Researcher: The target is a low-complexity protein from a Poribacteria bacterium, possibly a single domain of it, with this sequence: MAVSEHTIRADAVAEFVELRDTYLRGADLDDARLSFADLREAQLMDATMRDAQLNGADLRGAHLWRVDLTGSDLRAARMQGAQFGDAVLTSADLTGATLAGACLEGTVLTGVTLIACDLTGATYDDQTVLPDGFLPDQAGMIRIHWDQEKITPTSAQ

The starting minibinder has this sequence: DESDEEIVKLIIELLEAMLEGNEEEIARLQEELEEKSKSIKNEKLKDYYDRIAVYIQYYPYMIQNSKSKDDIEKLIEVFREFLKKLQ

Backbone model:
Amino acid sequence: MAVSEHTIRADAVAEFVELRDTYLRGADLDDARLSFADLREAQLMDATMRDAQLNGADLRGAHLWRVDLTGSDLRAARMQGAQFGDAVLTSADLTGATLAGACLEGTVLTGVTLIACDLTGATYDDQTVLPDGFLPDQAGMIRIHWDQEKITPTSAQ
Amino acid sequence: DESDEEIVKLIIELLEAMLEGNEEEIARLQEELEEKSKSIKNEKLKDYYDRIAVYIQYYPYMIQNSKSKDDIEKLIEVFREFLKKLQ
């Protein structure tokens, strides 16, 4: 009996779906219903998750390099230590989410909602696109300055 | 086991109070649940509670539209099913 992709995409009973450590690189998860899903350590690199419902999802330590999360619902998502390098989160709702210690280098955060969002210790660089008027040092974020000759991050102090 | 059953009932009551906008009841249930959640024995229940705890903390922002109301109603159903498994 084959495992169906519909259990991942938009099944109405997908709440609390267990996808920890799952290989989902390049997956098409646009409009997926993943509210309160366990996506800890999931490999989501290059996936598309536009307009996905991820409110309350557990994404701690997820590999989200180059993911497209445009317009996604990430309210109250737990994303501590998640790796968003070069991801697109344009217009995502991050209300009440935690990104403590997340890696946001090169991440596009244009138009995101950040009310009550915990960004303490999250890293960003010169390629990160922050919303207009956002003050990353007030949020406790850490600026990374890349040493091009050594490819070594240098934290801004 | 009976304490875990009581905790699931409290979660359901809290979610129902959130749908009704009963702020005084929400605050009371949040405080009681915070204390009793330390005693959760069922590991799946503890995991589920941990995943909704932040969502409940910011409930004023979570219930601003009908999409959020639908999410809370689905959560109630999830915990009602969980309660049946404990009984």

How does it sit on the target?

Modeller: Every structure and binding outcome here is predicted by computer, not measured. The binder lays helices 3 and 4 across a series of target loops. Its Tyr48, Ile52, Tyr55, Leu75, Val78 and Phe79 gather around the target's Phe16 and Phe36, while its Tyr58, Tyr61 and Met62 cover a stretch that includes the target's Ala76, Thr95, Gly96, Ile115 and Ala116. Salt bridges link binder Asp47, Arg51 and Asp71 to target Arg40, Glu18 and Arg75, respectively.

Researcher: Does R51N/D71E/F79M improve, impair or maintain binding?

Modeller: It is predicted to impair binding, and no reliable pose emerges. In the starting design, Arg51 pairs with the target's Glu18, hydrogen-bonds to the backbone of its Phe36 and lies against its Asp38 and Asp58. A short, neutral asparagine probably suits that acidic patch poorly. But the binder also lengthens Asp71 and loses the Phe79 ring that rests on target Phe16, so the blame cannot be assigned.

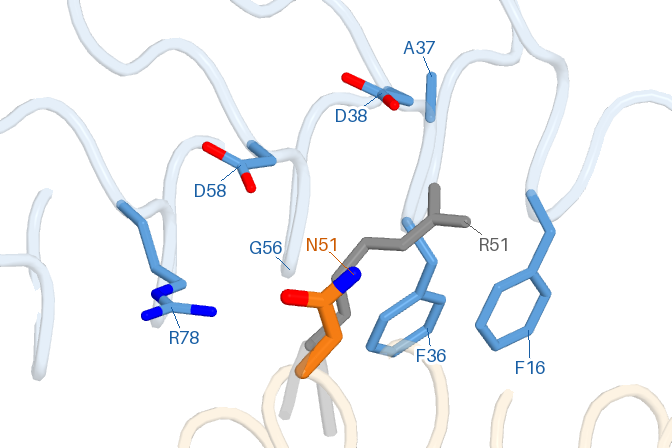
R51N, laid onto the earlier design's pose, near target Phe16, Phe36, Asp38 and Asp58, with the old side chain gray, the new one orange and target residues blue. Here and below, any dashes link polar atoms that lie close in one sampled model; the discussion ignores those that don't recur across predictions.

Researcher: With L75V, does the binder attach better than before?

Modeller: No, it is predicted to attach about as before. Valine in helix 4 touches the target's Phe16 and Phe36 just as leucine does, so a smaller hydrophobic side chain seems adequate. The starting design remains the current lead.

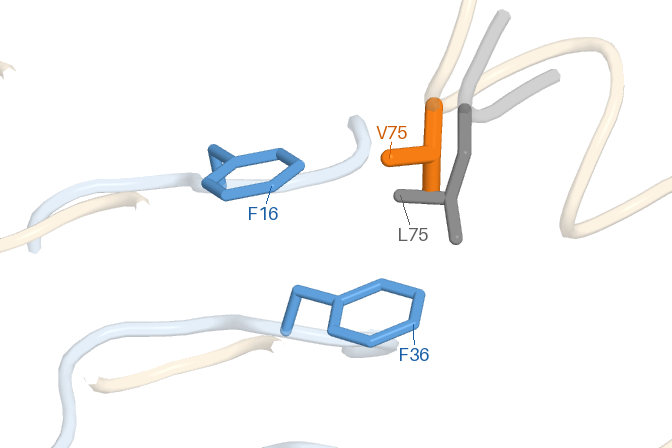
L75V beside target Phe16 and Phe36.

Researcher: Is Y55E/V78W a favourable change?

Modeller: No, it is predicted to be strongly unfavourable, with no dependable placement of the binder. Binder Tyr55 normally covers target Phe36 and Ala76, and glutamate would bring a charge to that nonpolar surface. Tryptophan might also be too large where binder Val78 meets target Phe16. Either could be responsible.

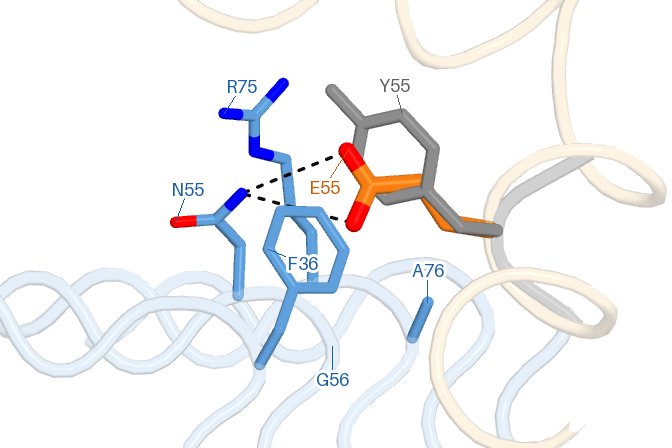
Y55E near target Phe36, Asn55 and Ala76.

Researcher: What is your estimate for Y48P/M62L?

Modeller: It likely impairs binding, and the predicted pose is uncertain. Proline removes the ring that binder Tyr48 sets against target Phe16, and it tends to disrupt helices. Branched leucine may also fit less well than flexible Met62 along the target's Arg75, Ala76 and Thr95.

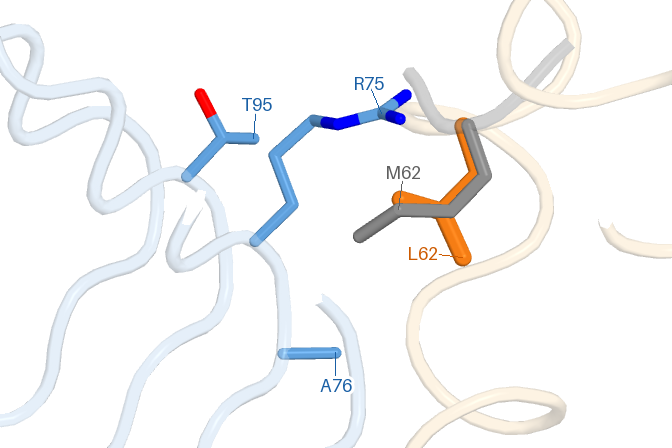
M62L beside target Arg75, Ala76 and Thr95.

Researcher: Does the binder attach better after R51Y/Y58F/M62W?

Modeller: No, it is expected to attach less well. With no trustworthy pose, I can reason only from the old contacts. Tyrosine cannot reproduce Arg51's salt bridge to target Glu18. Phenylalanine keeps the ring that binder Tyr58 lays over target Gly96 and Ala116, while tryptophan adds considerable bulk in place of Met62.

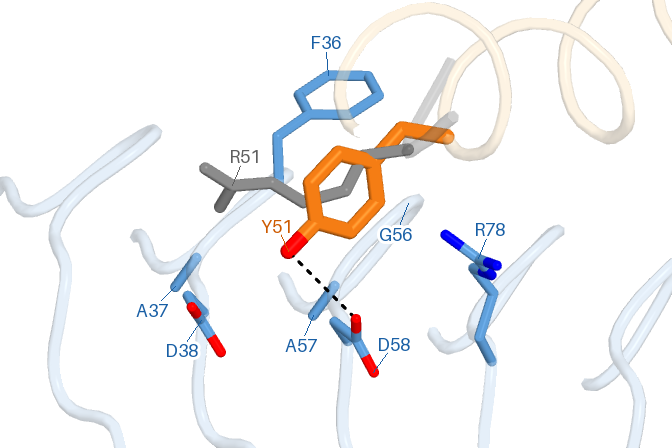
R51Y near target Phe36, Asp38 and Asp58.

Researcher: Would R51L/L75W be favourable?

Modeller: No, the prediction is very unfavourable, and the binder finds no settled position. Leucine at binder position 51 offers the target's acidic patch neither a charge nor a side-chain hydrogen bond. Tryptophan at binder position 75 may crowd target Phe16 and Phe36, where leucine and valine both fit.

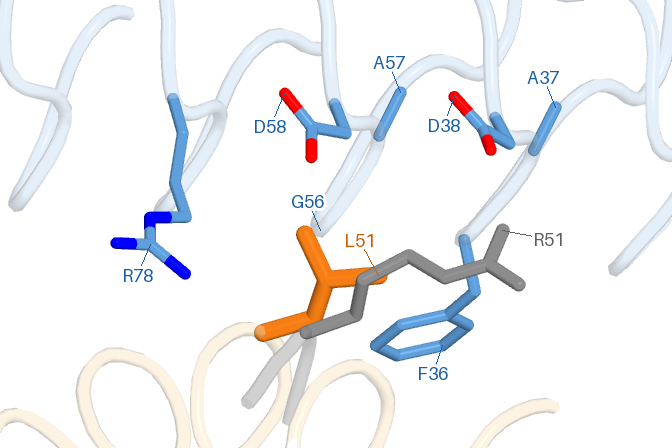
R51L near target Phe36, Asp38 and Asp58.

Researcher: Does R51Y/D71L help, harm or maintain binding?

Modeller: It likely harms binding severely, again without a reliable pose. Besides losing Arg51, the binder gives up Asp71's hydrogen bond to target Asn55 and its salt bridge to target Arg75. These polar links plausibly hold the helices in register, though neither swap is tested alone. The starting design is still the current lead.

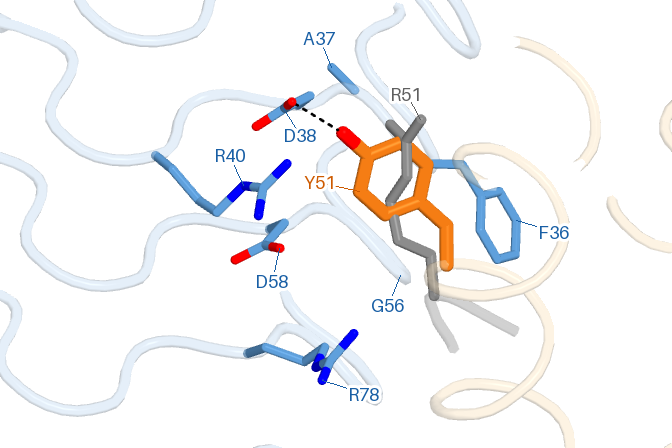
R51Y near target Asp38, Arg40 and Asp58.

Researcher: Does L15F/V54L/V78H make the binder attach better?

Modeller: Yes, it is predicted to attach much better, and it becomes the current lead. In helix 3, Leu54 keeps valine's contact with target Ala76 and also reaches target Arg78, so the longer side chain may fill that space more fully. Binder His78 rests on target Phe16, as valine did. Binder position 15, in helix 1, has no lasting target contact before or after, so any effect there is presumably indirect. The three swaps share the credit.

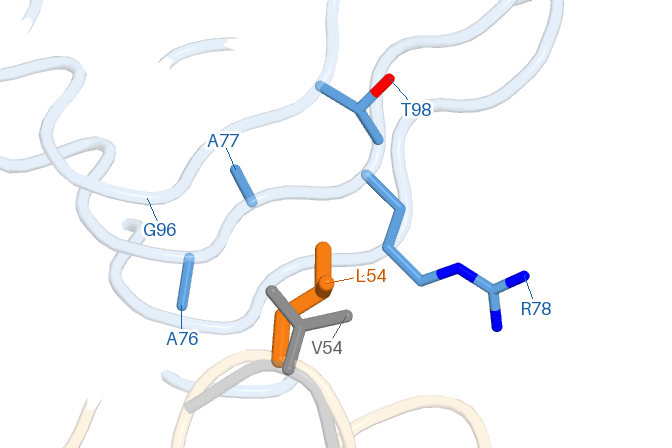
V54L beside target Ala76 and Arg78.

Researcher: Is L75V favourable on this new background?

Modeller: Yes, it is predicted to be strongly favourable, and it joins the current lead. Valine still touches target Phe16 and Phe36, and the binder's loop residue Asn65 now meets target Arg75. The same swap is neutral in the starting design, so its value depends on the rest of the binder. A smaller side chain may let the revised helices settle differently, but the contacts do not fully explain so large a gain.

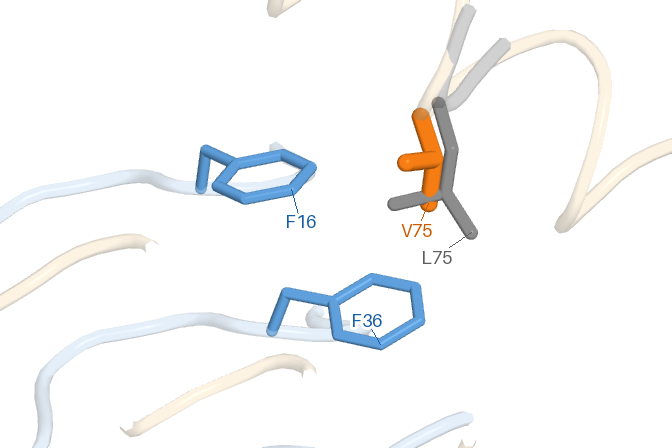
L75V against target Phe16 and Phe36.

Researcher: How do you expect D50V/L54K to affect binding?

Modeller: It likely impairs binding greatly. In the current lead, binder Asp50 forms a salt bridge and a backbone hydrogen bond with target Arg78, whereas valine merely touches that residue. Lys54 keeps leucine's contact with target Ala76 but brings a positive charge into the same neighbourhood. Removing an acid and adding a base near an arginine is a plausible cause.

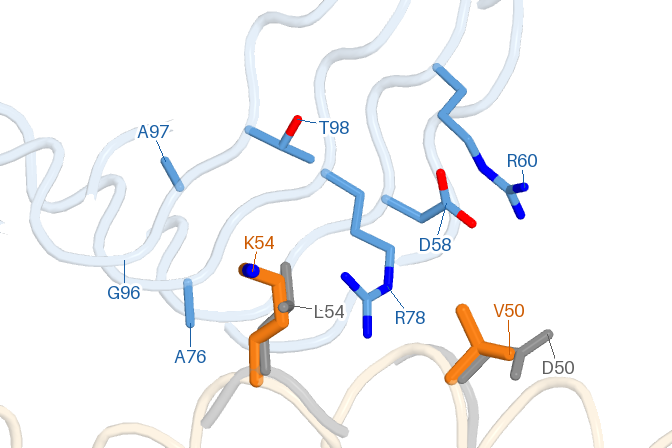
L54K and D50V near target Asp58, Ala76 and Arg78.

Researcher: After Y48F/K67R/D71I, does the binder attach better?

Modeller: No, it is modelled as attaching less well. Binder Phe48 keeps the contact with target Phe16, and Arg67 lies against target Gln53, which lysine only grazes. Ile71 touches target Phe36 and Asn55 but loses aspartate's hydrogen bond and salt bridge. Binder Asn65 also leaves target Arg75. The added contacts, including some elsewhere, apparently do not repay those losses.

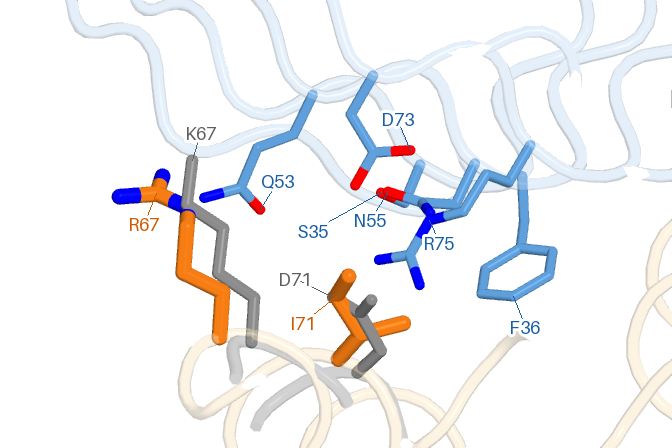
D71I and K67R near target Phe36, Gln53, Asn55 and Arg75.

Researcher: Is D50Y/Y58E/N65F a favourable change?

Modeller: No, it is computed to be highly unfavourable. Binder Tyr50 hydrogen-bonds to target Arg78 and reaches target Arg60, but the salt bridge is gone. Glu58 loses tyrosine's hold on target Gly96 and Ala116, and Phe65 loses asparagine's contact with target Arg75. Binder Tyr61 also comes away from target Thr95 and Ile115, which suggests that this end of helix 3 loosens.

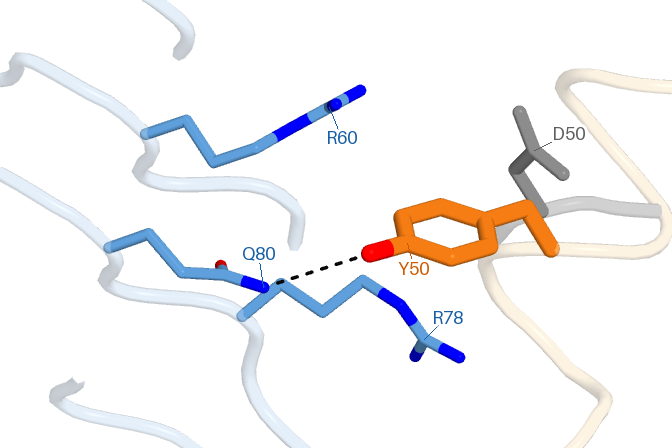
D50Y beside target Arg60, Arg78 and Gln80.

Researcher: Does K74F improve, impair or maintain binding?

Modeller: It likely impairs binding. Binder Lys74, in helix 4, lies against target Glu15 and near the like-charged target Arg33. Phenylalanine removes that repulsion, keeps the Glu15 contact and adds one with target Phe16, so the contacts do not explain the decline. The rigid ring may simply fit awkwardly.

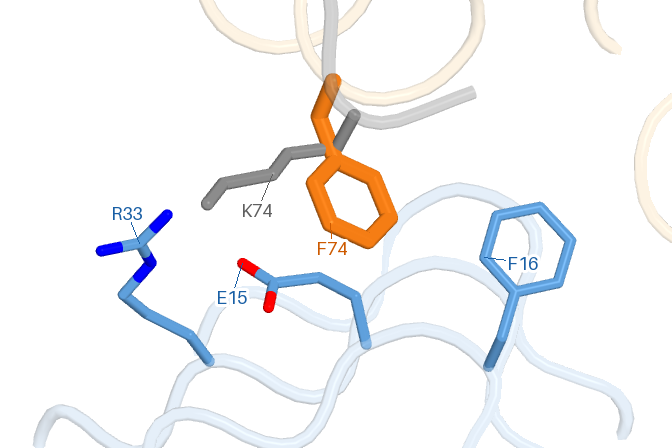
K74F beside target Glu15, Phe16 and Arg33.

Researcher: Does the binder attach better with D50A/Y58S/H78I?

Modeller: No, it is predicted to attach less well. Binder Ala50 keeps the backbone hydrogen bond to target Arg78 but not the salt bridge, and binder Asp47 loses its pairing with target Arg40. Ser58 hydrogen-bonds to the backbone of target Gly96 but gives up the surface that tyrosine covers. Ile78 touches target Phe16, as histidine does. The lost charge pairs and ring are the likelier causes.

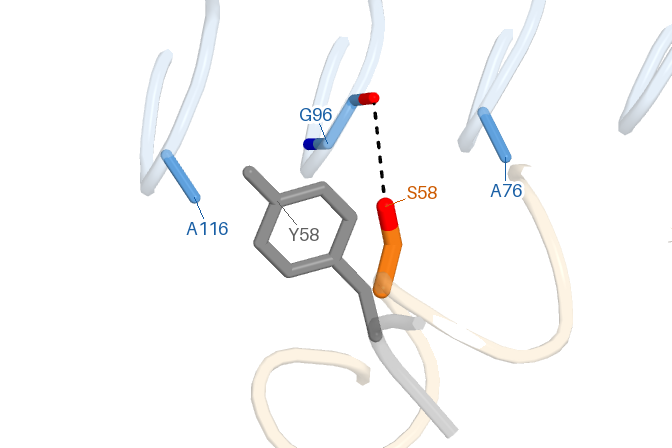
Y58S near target Ala76, Gly96 and Ala116.

Researcher: Would S68F/K74L be favourable?

Modeller: Yes, it is predicted to be favourable, and it becomes the current lead. Binder Leu74 keeps the contact with target Glu15, reaches target Phe36 and avoids the repulsion from target Arg33. Binder position 68 makes no lasting target contact as either serine or phenylalanine. Binder Lys67 gains a salt bridge to target Asp73, while Met62 and Val75 lose touch with target Ala76 and Phe16, respectively. Removing Lys74's charge is evidently not enough, given K74F. Leucine's shape may matter, or Phe68 may help indirectly.

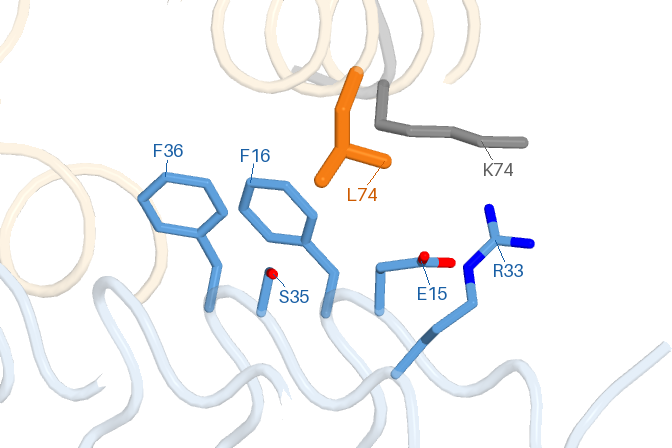
K74L among target Glu15, Arg33 and Phe36.

Researcher: What is your estimate for V75F?

Modeller: It likely impairs binding severely. Binder Phe75 touches both Phe16 and Phe36 of the target, where valine now touches only Phe36. However, binder Leu74 loses target Phe36, and binder Phe79 loses target Phe16. The large ring seems to displace its neighbours, which fits the poor prediction for the design with tryptophan here.

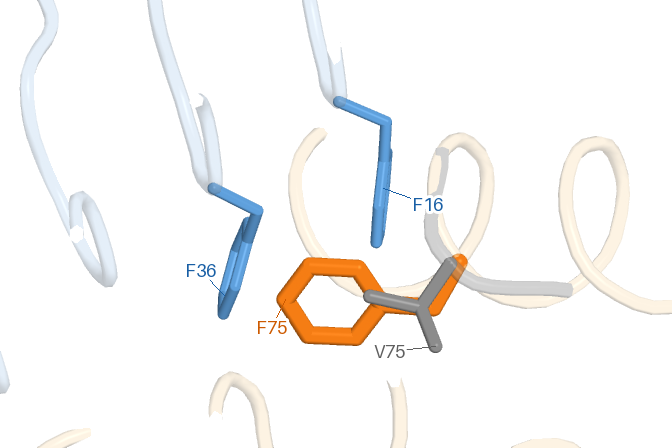
V75F against target Phe16 and Phe36.

Researcher: Which design is best overall?

Modeller: The one carrying L15F/V54L/S68F/K74L/L75V/V78H. It has a confidently modelled interface and is predicted to bind far better than the start. Its sequence is: DESDEEIVKLIIELFEAMLEGNEEEIARLQEELEEKSKSIKNEKLKDYYDRIALYIQYYPYMIQNSKFKDDIELVIEHFREFLKKLQ

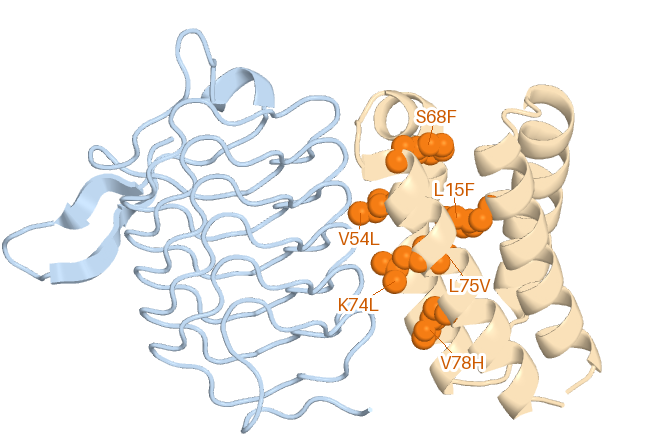
The whole final complex, with the target pale blue, the binder pale orange and the side chains that differ from the start as orange spheres.

Researcher: So what does this target want from a binder?

Modeller: The predictions favour a close-fitting, largely hydrophobic cover for the target's Phe16 and Phe36, supplied by binder Tyr48, Ile52, Tyr55, Leu74, Val75, His78 and Phe79. Position 75 does best small, and leucine looks preferable to phenylalanine at 74. Along helix 3, they favour leucine at 54 against target Ala76 and Arg78, tyrosines at 58 and 61 over target Gly96, Ile115 and Ala116, and methionine at 62 against target Arg75 and Thr95.

They also favour complementary charges: binder Arg51 at the acidic patch around target Glu18, binder Asp50 by target Arg78, and binder Asp71 by target Asn55 and Arg75. Every design replacing one of these fares worse, though always with other swaps present.

The predictions argue against large rings at binder position 75 and, less certainly, against charges at 54, 55 or 58 and proline in helix 3. Extra contacts are not expected to help when they cost a salt bridge or push a neighbour off the target.